Interviewer: Let's start with the two sequences. The target is a CT398-like coiled coil hairpin domain-containing protein from a Planctomycetaceae bacterium, and the binder is a 77-residue minibinder.

Target sequence: MAEGLDLPQLHSLLRQLHGVQDELASGPRQIKIREKRIAAAEQLVVERSQELTQTRADADGKNLDLKTKEQDLHKLRGKLNAASTNREYEILQGQIEADTVAKSVLEDEIIEALERAELIQQEIVKAKEAVVQLNEQLKTFTADFEAKLPGLQSKKAELEKQLAEAEKPIPGNIKDHYQRIRVAHGADALACADTGSCSECFVNITTQNKVLLNSGNALLCPSCGRLLYVTGKR

Starting binder sequence: GGIPPGMTPEEAEKMRLEERIKRLKLKIYNKKYEVWRLQEKQAAEPSPEIEAEIAQLKKEIAEAQKELAEVEKKLAA

The two are predicted to dock like this:
Amino acid sequence: MAEGLDLPQLHSLLRQLHGVQDELASGPRQIKIREKRIAAAEQLVVERSQELTQTRADADGKNLDLKTKEQDLHKLRGKLNAASTNREYEILQGQIEADTVAKSVLEDEIIEALERAELIQQEIVKAKEAVVQLNEQLKTFTADFEAKLPGLQSKKAELEKQLAEAEKPIPGNIKDHYQRIRVAHGADALACADTGSCSECFVNITTQNKVLLNSGNALLCPSCGRLLYVTGKR
Amino acid sequence: GGIPPGMTPEEAEKMRLEERIKRLKLKIYNKKYEVWRLQEKQAAEPSPEIEAEIAQLKKEIAEAQKELAEVEKKLAA
């Protein structure tokens, strides 16, 4: 009594239900991913702001050193003007030359630090813009998903009802097995055998079983246990 | 005096221009940082005085940037 059993339809209903269930689960999953992206962008603002503060503090420290070096040079030039021997003059001139080089190095280091600080400022601006854009995208995504939700829930309920009707003709002798493989494999509990092999495990179907399938009998794949069907589309 | 031994007047002028460039860069970057600090303060607690100070600093930055470009042009010639 396999009359009324439509395994291609049953398989189609299982796939459609799986698709709706995936779509329902995807909304919350996507919200969580987007929230993580926002948190990462917010953390980047914090980290770059801390780096900016430190880079600027280092430059300020070097500015203070530069000011001290300039004061030292002023004093040395005064001593040079008062030098009374050629040896004293030569020692002071050497010290002035060394400090002038050190001053130039400090200036270069300060400029490099300030150039880095400006790059960090640009990164902070980009990160703050990203936080704004990601929050707007999350708000839009959430509103769109919530608008779809009642329709998806209604379609799920309709497919569940059609599936219950399509499952009623399953013969009692295989019903427990079908329910078990449906729990284990979902939509993949059924396998098309139009090519002459199971579409899920790829084991060839015997000539005897092909005859039975073409006669409309419900068969389990002897290898994987999935419920076999044919449509006649070879 | 003023010119180190073995240095031509052309080499001395190049050194003056290079030093002027460093001083202008330091001025520009320090003023840009002060604008950043004031913009943070303005966002937290808006004030017409802070807004005016930002505008004045931006004007000073633009003037220093123009002078920097002129000095860089002289050095390249």

Interviewer: Where does the binder sit?

Designer: Its first helix lies along target helices, near residues 52 to 77 and 104 to 125. That surface mixes greasy residues, such as the target's Leu52, Ile110, Ile111, Leu114 and Ile124, with charged ones, such as Arg56, Glu107, Asp108, Glu115 and Glu118. On the binder, Leu26, Tyr29 and Trp36 cover greasy patches, while Lys22 and Lys32 pair with acidic residues. The structures and the binding outcomes here are all computed; nothing has been measured in a laboratory.

Interviewer: The first mutant is Glu19Asp. What does Glu19 do?

Designer: Binder Glu19 sits near the start of the interface, close to the target's Glu107, which has the same charge. Predicted binding is about the same with Asp19, so the starting design remains the best design so far. Asp19 still faces Glu107. The replacement shortens the side chain but keeps its charge, which probably explains the small effect.

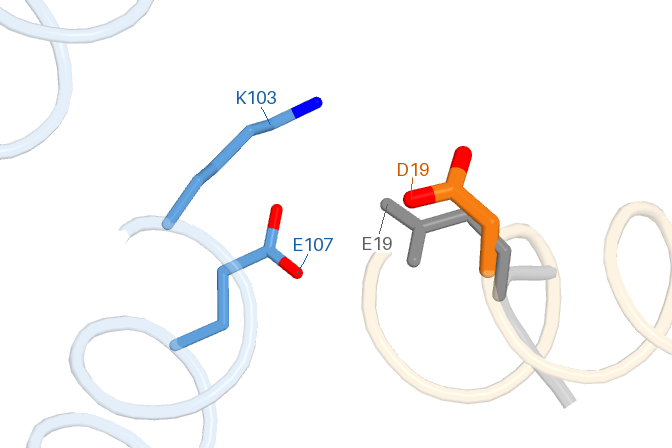
Glu19Asp on the binder, with the old side chain in gray, the new one in orange, and the target's Lys103 and Glu107 in blue. Each close-up shows one of several predicted models, with close polar atoms joined by dashes; some don't hold up in repeat predictions, and the text doesn't count them.

Interviewer: Next, Glu19Lys/Trp36Tyr, again on the starting design. What is at stake at the second position?

Designer: Binder Trp36 lies across the target's Leu52, Gln121 and Ile124, while Glu19 is near Glu107. The double mutant is less likely to bind, by the model, and is dropped. It has no reliable predicted pose, so new contacts can't be read. Tyrosine is smaller and more polar than tryptophan, which may cost greasy contact, but the pair doesn't show which replacement does the harm.

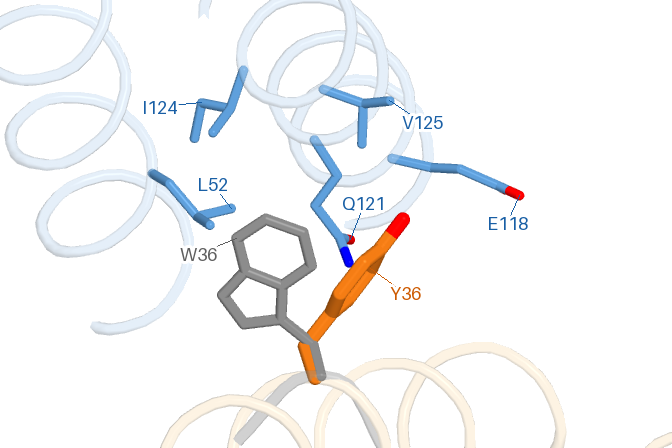
Trp36Tyr, laid onto the earlier design's pose, near the target's Leu52, Glu118, Gln121, Ile124 and Val125.

Interviewer: Now Tyr29Arg. What does the tyrosine touch?

Designer: Binder Tyr29 is mid-helix, resting against the target's Leu114 and Glu115. With arginine there, predicted binding is far weaker, and the starting design stands. No dependable pose comes out of the model. Acidic Glu115 might seem to welcome a positive charge, but arginine likely pays too much for sitting beside greasy Leu114.

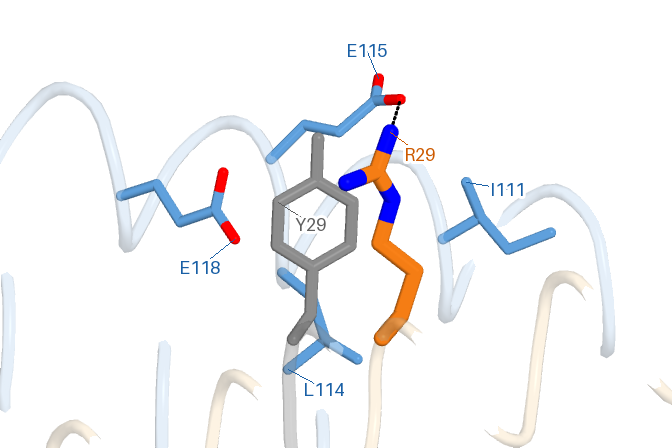
Tyr29Arg on the binder, near the target's Ile111, Leu114, Glu115 and Glu118.

Interviewer: Glu19Gln/Lys25Glu removes one negative charge and adds another. What do the old residues do?

Designer: Glu19 is near the target's Glu107, and binder Lys25 lies against Ile111. By the model, this mutant is less likely to bind, so neither replacement is kept. Its pose is too uncertain to give contacts. A negative charge at 25 may be unwelcome on a surface this rich in glutamate, though the two replacements can't be separated.

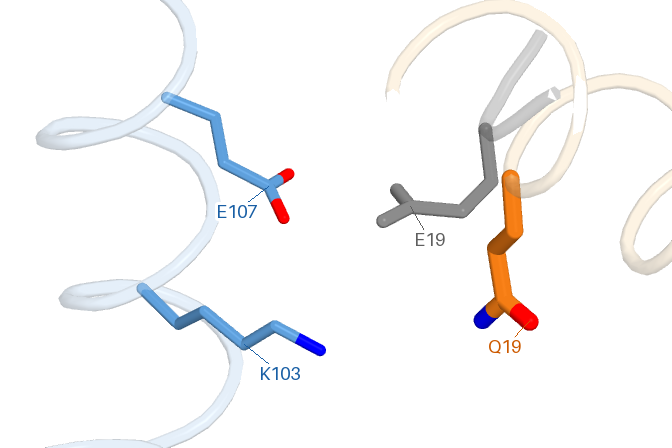
Glu19Gln on the binder, near the target's Lys103 and Glu107.

Interviewer: What about Lys22Gln/Asn30Ser?

Designer: Binder Lys22 does several jobs: it hydrogen-bonds to the target's Ser104, forms a salt bridge with Asp108 and lies against Ile111. Asn30, farther along the helix, hydrogen-bonds to Arg56. Predicted binding is weaker with both replaced, and the best design so far is unchanged. The model settles on no trustworthy pose. Glutamine has no charge to pair with Asp108, a plausible part of the loss, but Asn30Ser may contribute too.

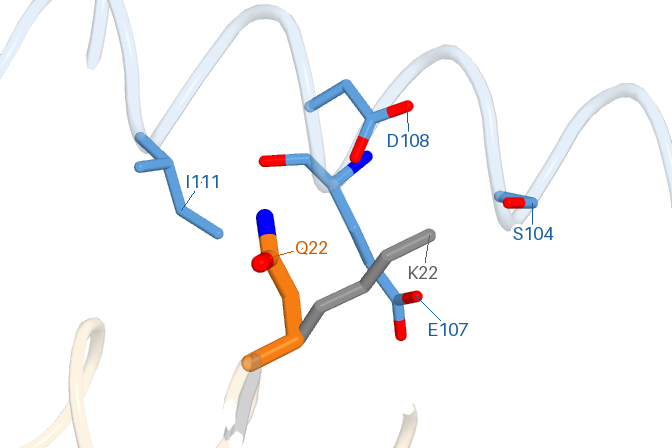
Lys22Gln, laid onto the earlier design's pose, near the target's Ser104, Glu107, Asp108 and Ile111.

Interviewer: Glu19 comes up alone again, this time as Glu19Trp. Could a large aromatic help beside Glu107?

Designer: The old residue only sits near that like charge, so there is little obvious contact to lose. Even so, the mutant is less likely to bind, by the model, and Glu19 stays. No clear pose is predicted. Tryptophan is bulky and mostly greasy, perhaps a poor match for the charged neighborhood of Lys103 and Glu107.

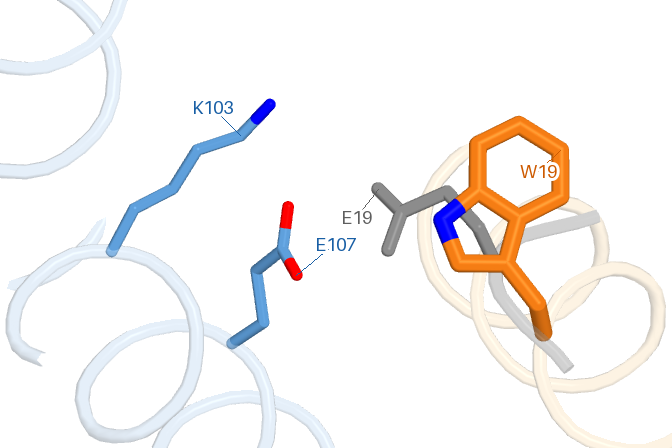
Glu19Trp on the binder, near the target's Lys103 and Glu107.

Interviewer: Trp36Met tests the other tryptophan site by itself. What happens?

Designer: Trp36 covers the target's Leu52, Gln121 and Ile124. Put methionine there and predicted binding weakens; the starting design is still the one to build on. The model gives no firm pose. Methionine is greasy too, so the likely shortfall is size: it offers less surface than tryptophan.

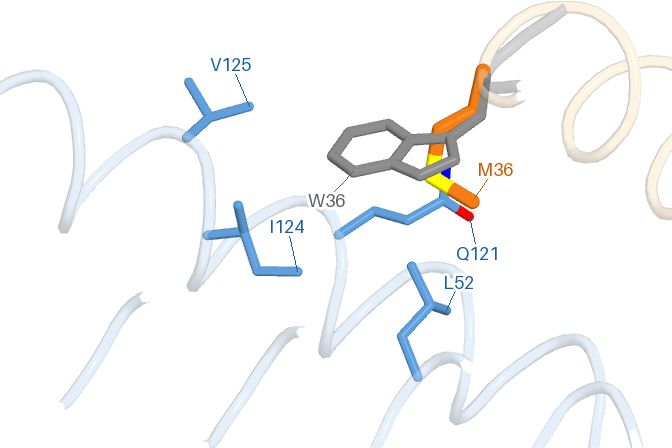
Trp36Met, laid onto the earlier design's pose, near the target's Leu52, Gln121, Ile124 and Val125.

Interviewer: And Tyr33Thr, which trades an aromatic for something small?

Designer: Binder Tyr33 rests on the target's Arg56. The replacement makes hardly any difference to predicted binding, and it is not carried forward. Thr33 has only a slight contact with Leu114. Elsewhere, Lys25 gains a salt bridge with Glu115, Asn30 a hydrogen bond to Asn63, and Trp36 moves from Leu52 to Arg56. Those gains may offset the lost tyrosine contact.

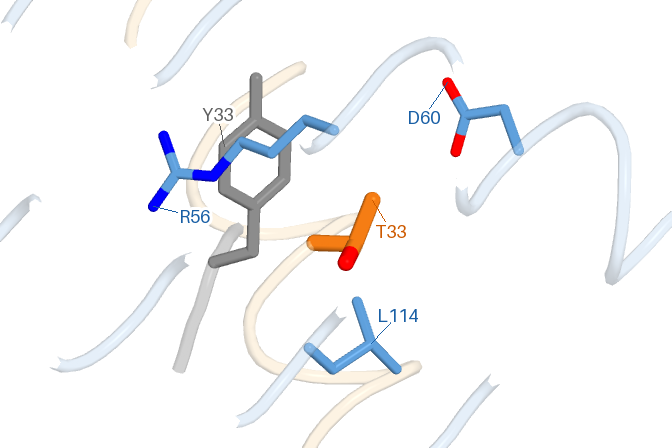
Tyr33Thr on the binder, near the target's Arg56, Asp60 and Leu114.

Interviewer: Asn30Trp goes the other way, from small and polar to large and aromatic. What does the asparagine offer?

Designer: A hydrogen bond to the target's Arg56. The mutant is more likely to bind, by the model, and becomes the best design so far. Trp30 spreads over Ala59, Asn63, Ile110 and Leu114, and the whole pose shifts. Lys22 gains a salt bridge with Glu107, and Tyr33 now contacts and hydrogen-bonds to Asp60, while Trp36 loses Leu52. The likely reason is that a large aromatic covers greasy surface that asparagine leaves open.

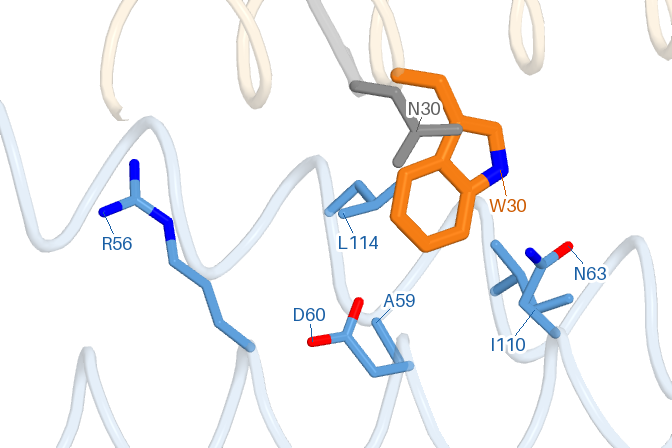
Asn30Trp on the binder, near the target's Arg56, Ala59, Asp60, Asn63, Ile110 and Leu114.

Interviewer: Building on Trp30, the next mutant is Arg23Gln/Tyr33Met. What do those two residues do now?

Designer: Binder Arg23 sits near the target's Lys103, a like charge. Tyr33 touches Arg56 and Asp60, with a hydrogen bond to Asp60. Predicted binding is stronger with both replaced, so both are carried forward. Gln23 hydrogen-bonds to Glu107, and Met33 keeps contact with Arg56 but gives up Asp60. Trp36 leaves Arg56 and reaches Leu52, Ile124 and Val125. Relief from the like charge at 23 may help, but the pair doesn't divide the credit.

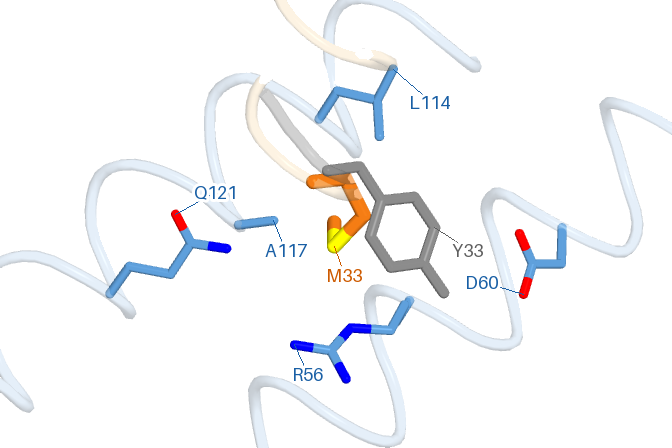
Tyr33Met on the binder, near the target's Arg56, Asp60, Leu114, Ala117 and Gln121.

Interviewer: Glu19Gln/Leu26Phe enlarges a greasy residue. What does Leu26 touch?

Designer: Binder Leu26 lies against the target's Glu107, Ile110 and Ile111; Glu19 still sits near Glu107. This mutant is much less likely to bind, by the model, and is set aside. Phe26 keeps all of Leu26's contacts and adds Leu66, yet Gln19 finds no lasting partner, Gln23 loses its hydrogen bond to Glu107, and Trp36 loses Leu52. Phenylalanine's extra bulk may disturb its neighbors, but Glu19Gln could share the blame.

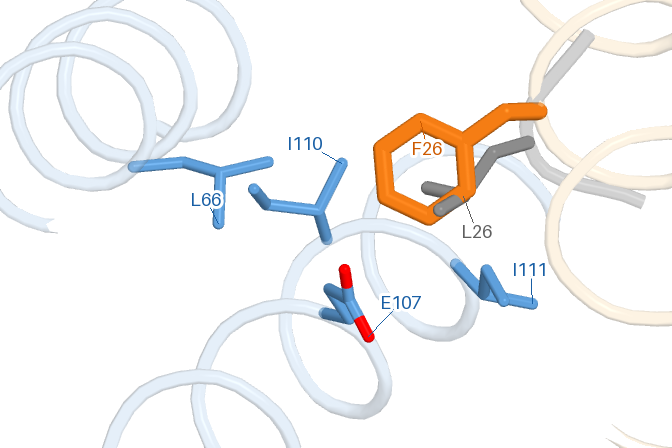
Leu26Phe on the binder, near the target's Leu66, Glu107, Ile110 and Ile111.

Interviewer: Gln23Ser/Trp30Phe keeps an aromatic at 30. Is that enough?

Designer: Gln23 hydrogen-bonds to the target's Glu107, and Trp30 covers Ala59, Asn63, Ile110 and Leu114. With both replaced, predicted binding is weaker, so Gln23 and Trp30 remain. Ser23 makes no steady contact. Phe30 holds on to Asn63, Ile110 and Leu114 but not Ala59, as its smaller size might suggest. Lys22 also loses Glu107, and Trp36 trades Ile124 for Arg56. Either replacement could be responsible.

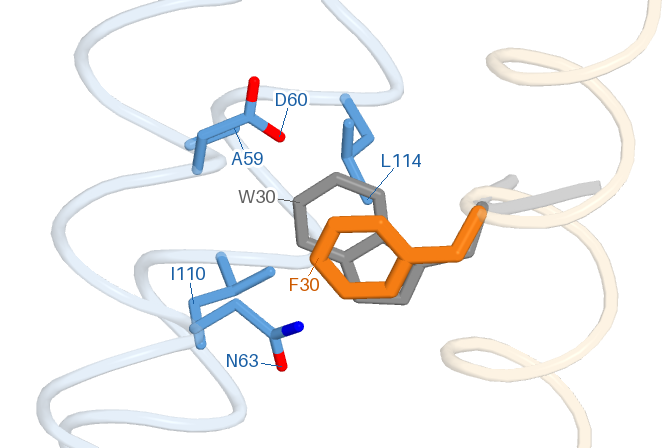
Trp30Phe on the binder, near the target's Ala59, Asp60, Asn63, Ile110 and Leu114.

Interviewer: Lys25Leu puts a greasy side chain near Ile111. Does the lysine matter?

Designer: Lys25 has only a light contact with the target's Ile111. Predicted binding is much the same after the replacement, and Lys25 stays. Leu25 makes the same light contact. A position that touches so little probably has little to gain from a greasier side chain.

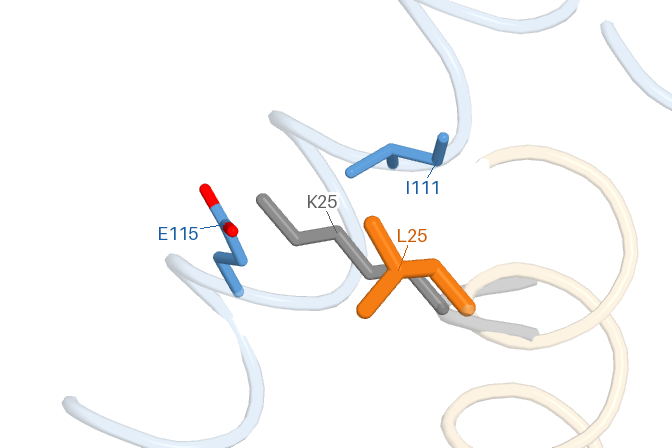
Lys25Leu on the binder, near the target's Ile111 and Glu115.

Interviewer: Lys22Tyr/Arg37Val removes two positive charges. What are they doing in the best design so far?

Designer: Lys22 hydrogen-bonds to the target's Ser104 and forms salt bridges with Glu107 and Asp108. Arg37 lies against Arg56 despite the like charge. By the model, the mutant is far less likely to bind, and neither replacement is kept. It has no pose worth interpreting. Losing Lys22's charge opposite two acidic residues is a likely cost, though Arg37Val can't be ruled out.

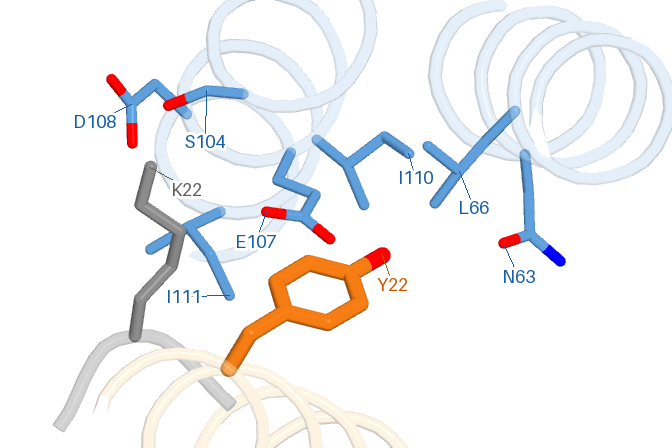
Lys22Tyr on the binder, near the target's Asn63, Leu66, Ser104, Glu107, Asp108, Ile110 and Ile111.

Interviewer: Back to position 29, with Tyr29Leu. What would be given up?

Designer: Here Tyr29 touches the target's Leu114 and Glu115 and hydrogen-bonds to Glu115. Predicted binding improves without that hydrogen bond, and the mutant becomes the best design so far. Leu29 keeps contact with Leu114 and Glu115 and adds Ile111. A wholly greasy side chain probably suits the isoleucine and leucine there better.

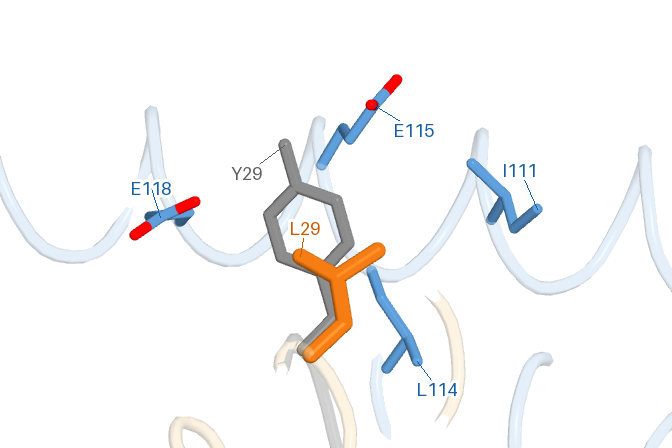
Tyr29Leu on the binder, near the target's Ile111, Leu114, Glu115 and Glu118.

Interviewer: And Trp30Gln, which makes position 30 polar again?

Designer: Trp30 covers the target's Ala59, Asn63, Ile110 and Leu114. Predicted binding is weaker with glutamine, so Trp30 stays. Gln30 hydrogen-bonds to Asn63 but loses the other three. Met33 picks up Leu114, Lys32 rests on Glu118, and Trp36 swaps Val125 for Arg56. One polar contact probably doesn't repay the lost greasy cover.

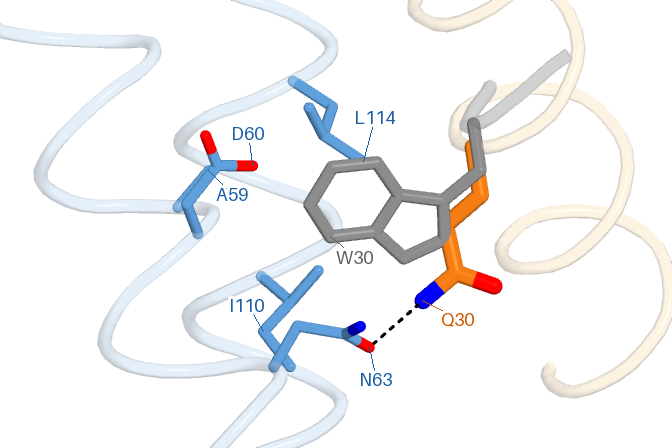
Trp30Gln on the binder, near the target's Ala59, Asp60, Asn63, Ile110 and Leu114.

Interviewer: So which design ends up best?

Designer: The one carrying Arg23Gln, Tyr29Leu, Asn30Trp and Tyr33Met. Its predicted binding is far stronger than the starting design's, and its modelled interface is confident. Whether it binds in reality is unknown.

Final binder sequence: GGIPPGMTPEEAEKMRLEERIKQLKLKILWKKMEVWRLQEKQAAEPSPEIEAEIAQLKKEIAEAQKELAEVEKKLAA

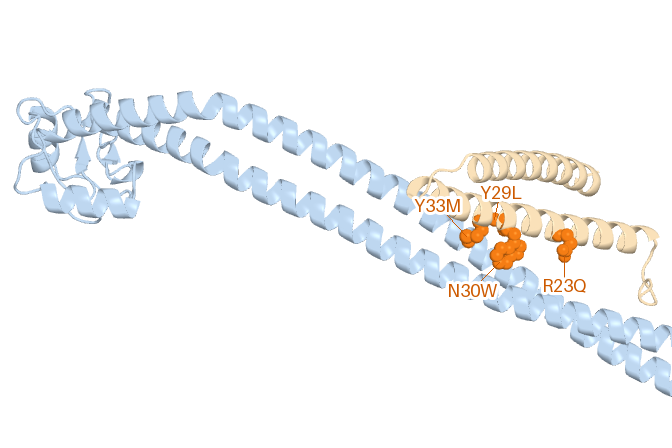
The whole final complex, with the target in pale blue, the binder in pale orange, and the side chains that differ from the start as orange spheres.

Interviewer: What does this target want from a binder?

Designer: The predictions favor a greasy stripe flanked by well-placed charges. Position 30 wants a large aromatic: tryptophan beats asparagine and glutamine in single replacements, and phenylalanine does worse in a pair. Position 29 favors leucine over tyrosine, and arginine is to be avoided. Position 36 favors tryptophan over methionine, with tyrosine doubtful because it is tried only in a pair. Leu26 seems best left alone, though phenylalanine is tried only alongside another replacement.

Among the charges, Lys22 looks valuable opposite the target's Glu107 and Asp108, but both of its replacements come with a partner. Lys32 pairs with Glu118 and Glu40 with Arg56 in the final model; neither is tested.

Position 19 tolerates aspartate but not tryptophan, and lysine and glutamine appear only in weaker pairs. The contacts don't explain why an acid is favored so near Glu107. Position 25 accepts lysine or leucine, while glutamate is suspect. At position 33, threonine changes little, and methionine belongs to an improved pair. Glutamine at 23 shares that credit, with serine there doubtful.

The broad advice is to cover the target's Ile110, Ile111 and Leu114 with greasy side chains, keep a positive charge facing Glu107 and Asp108, and avoid trading broad greasy contact for a single hydrogen bond.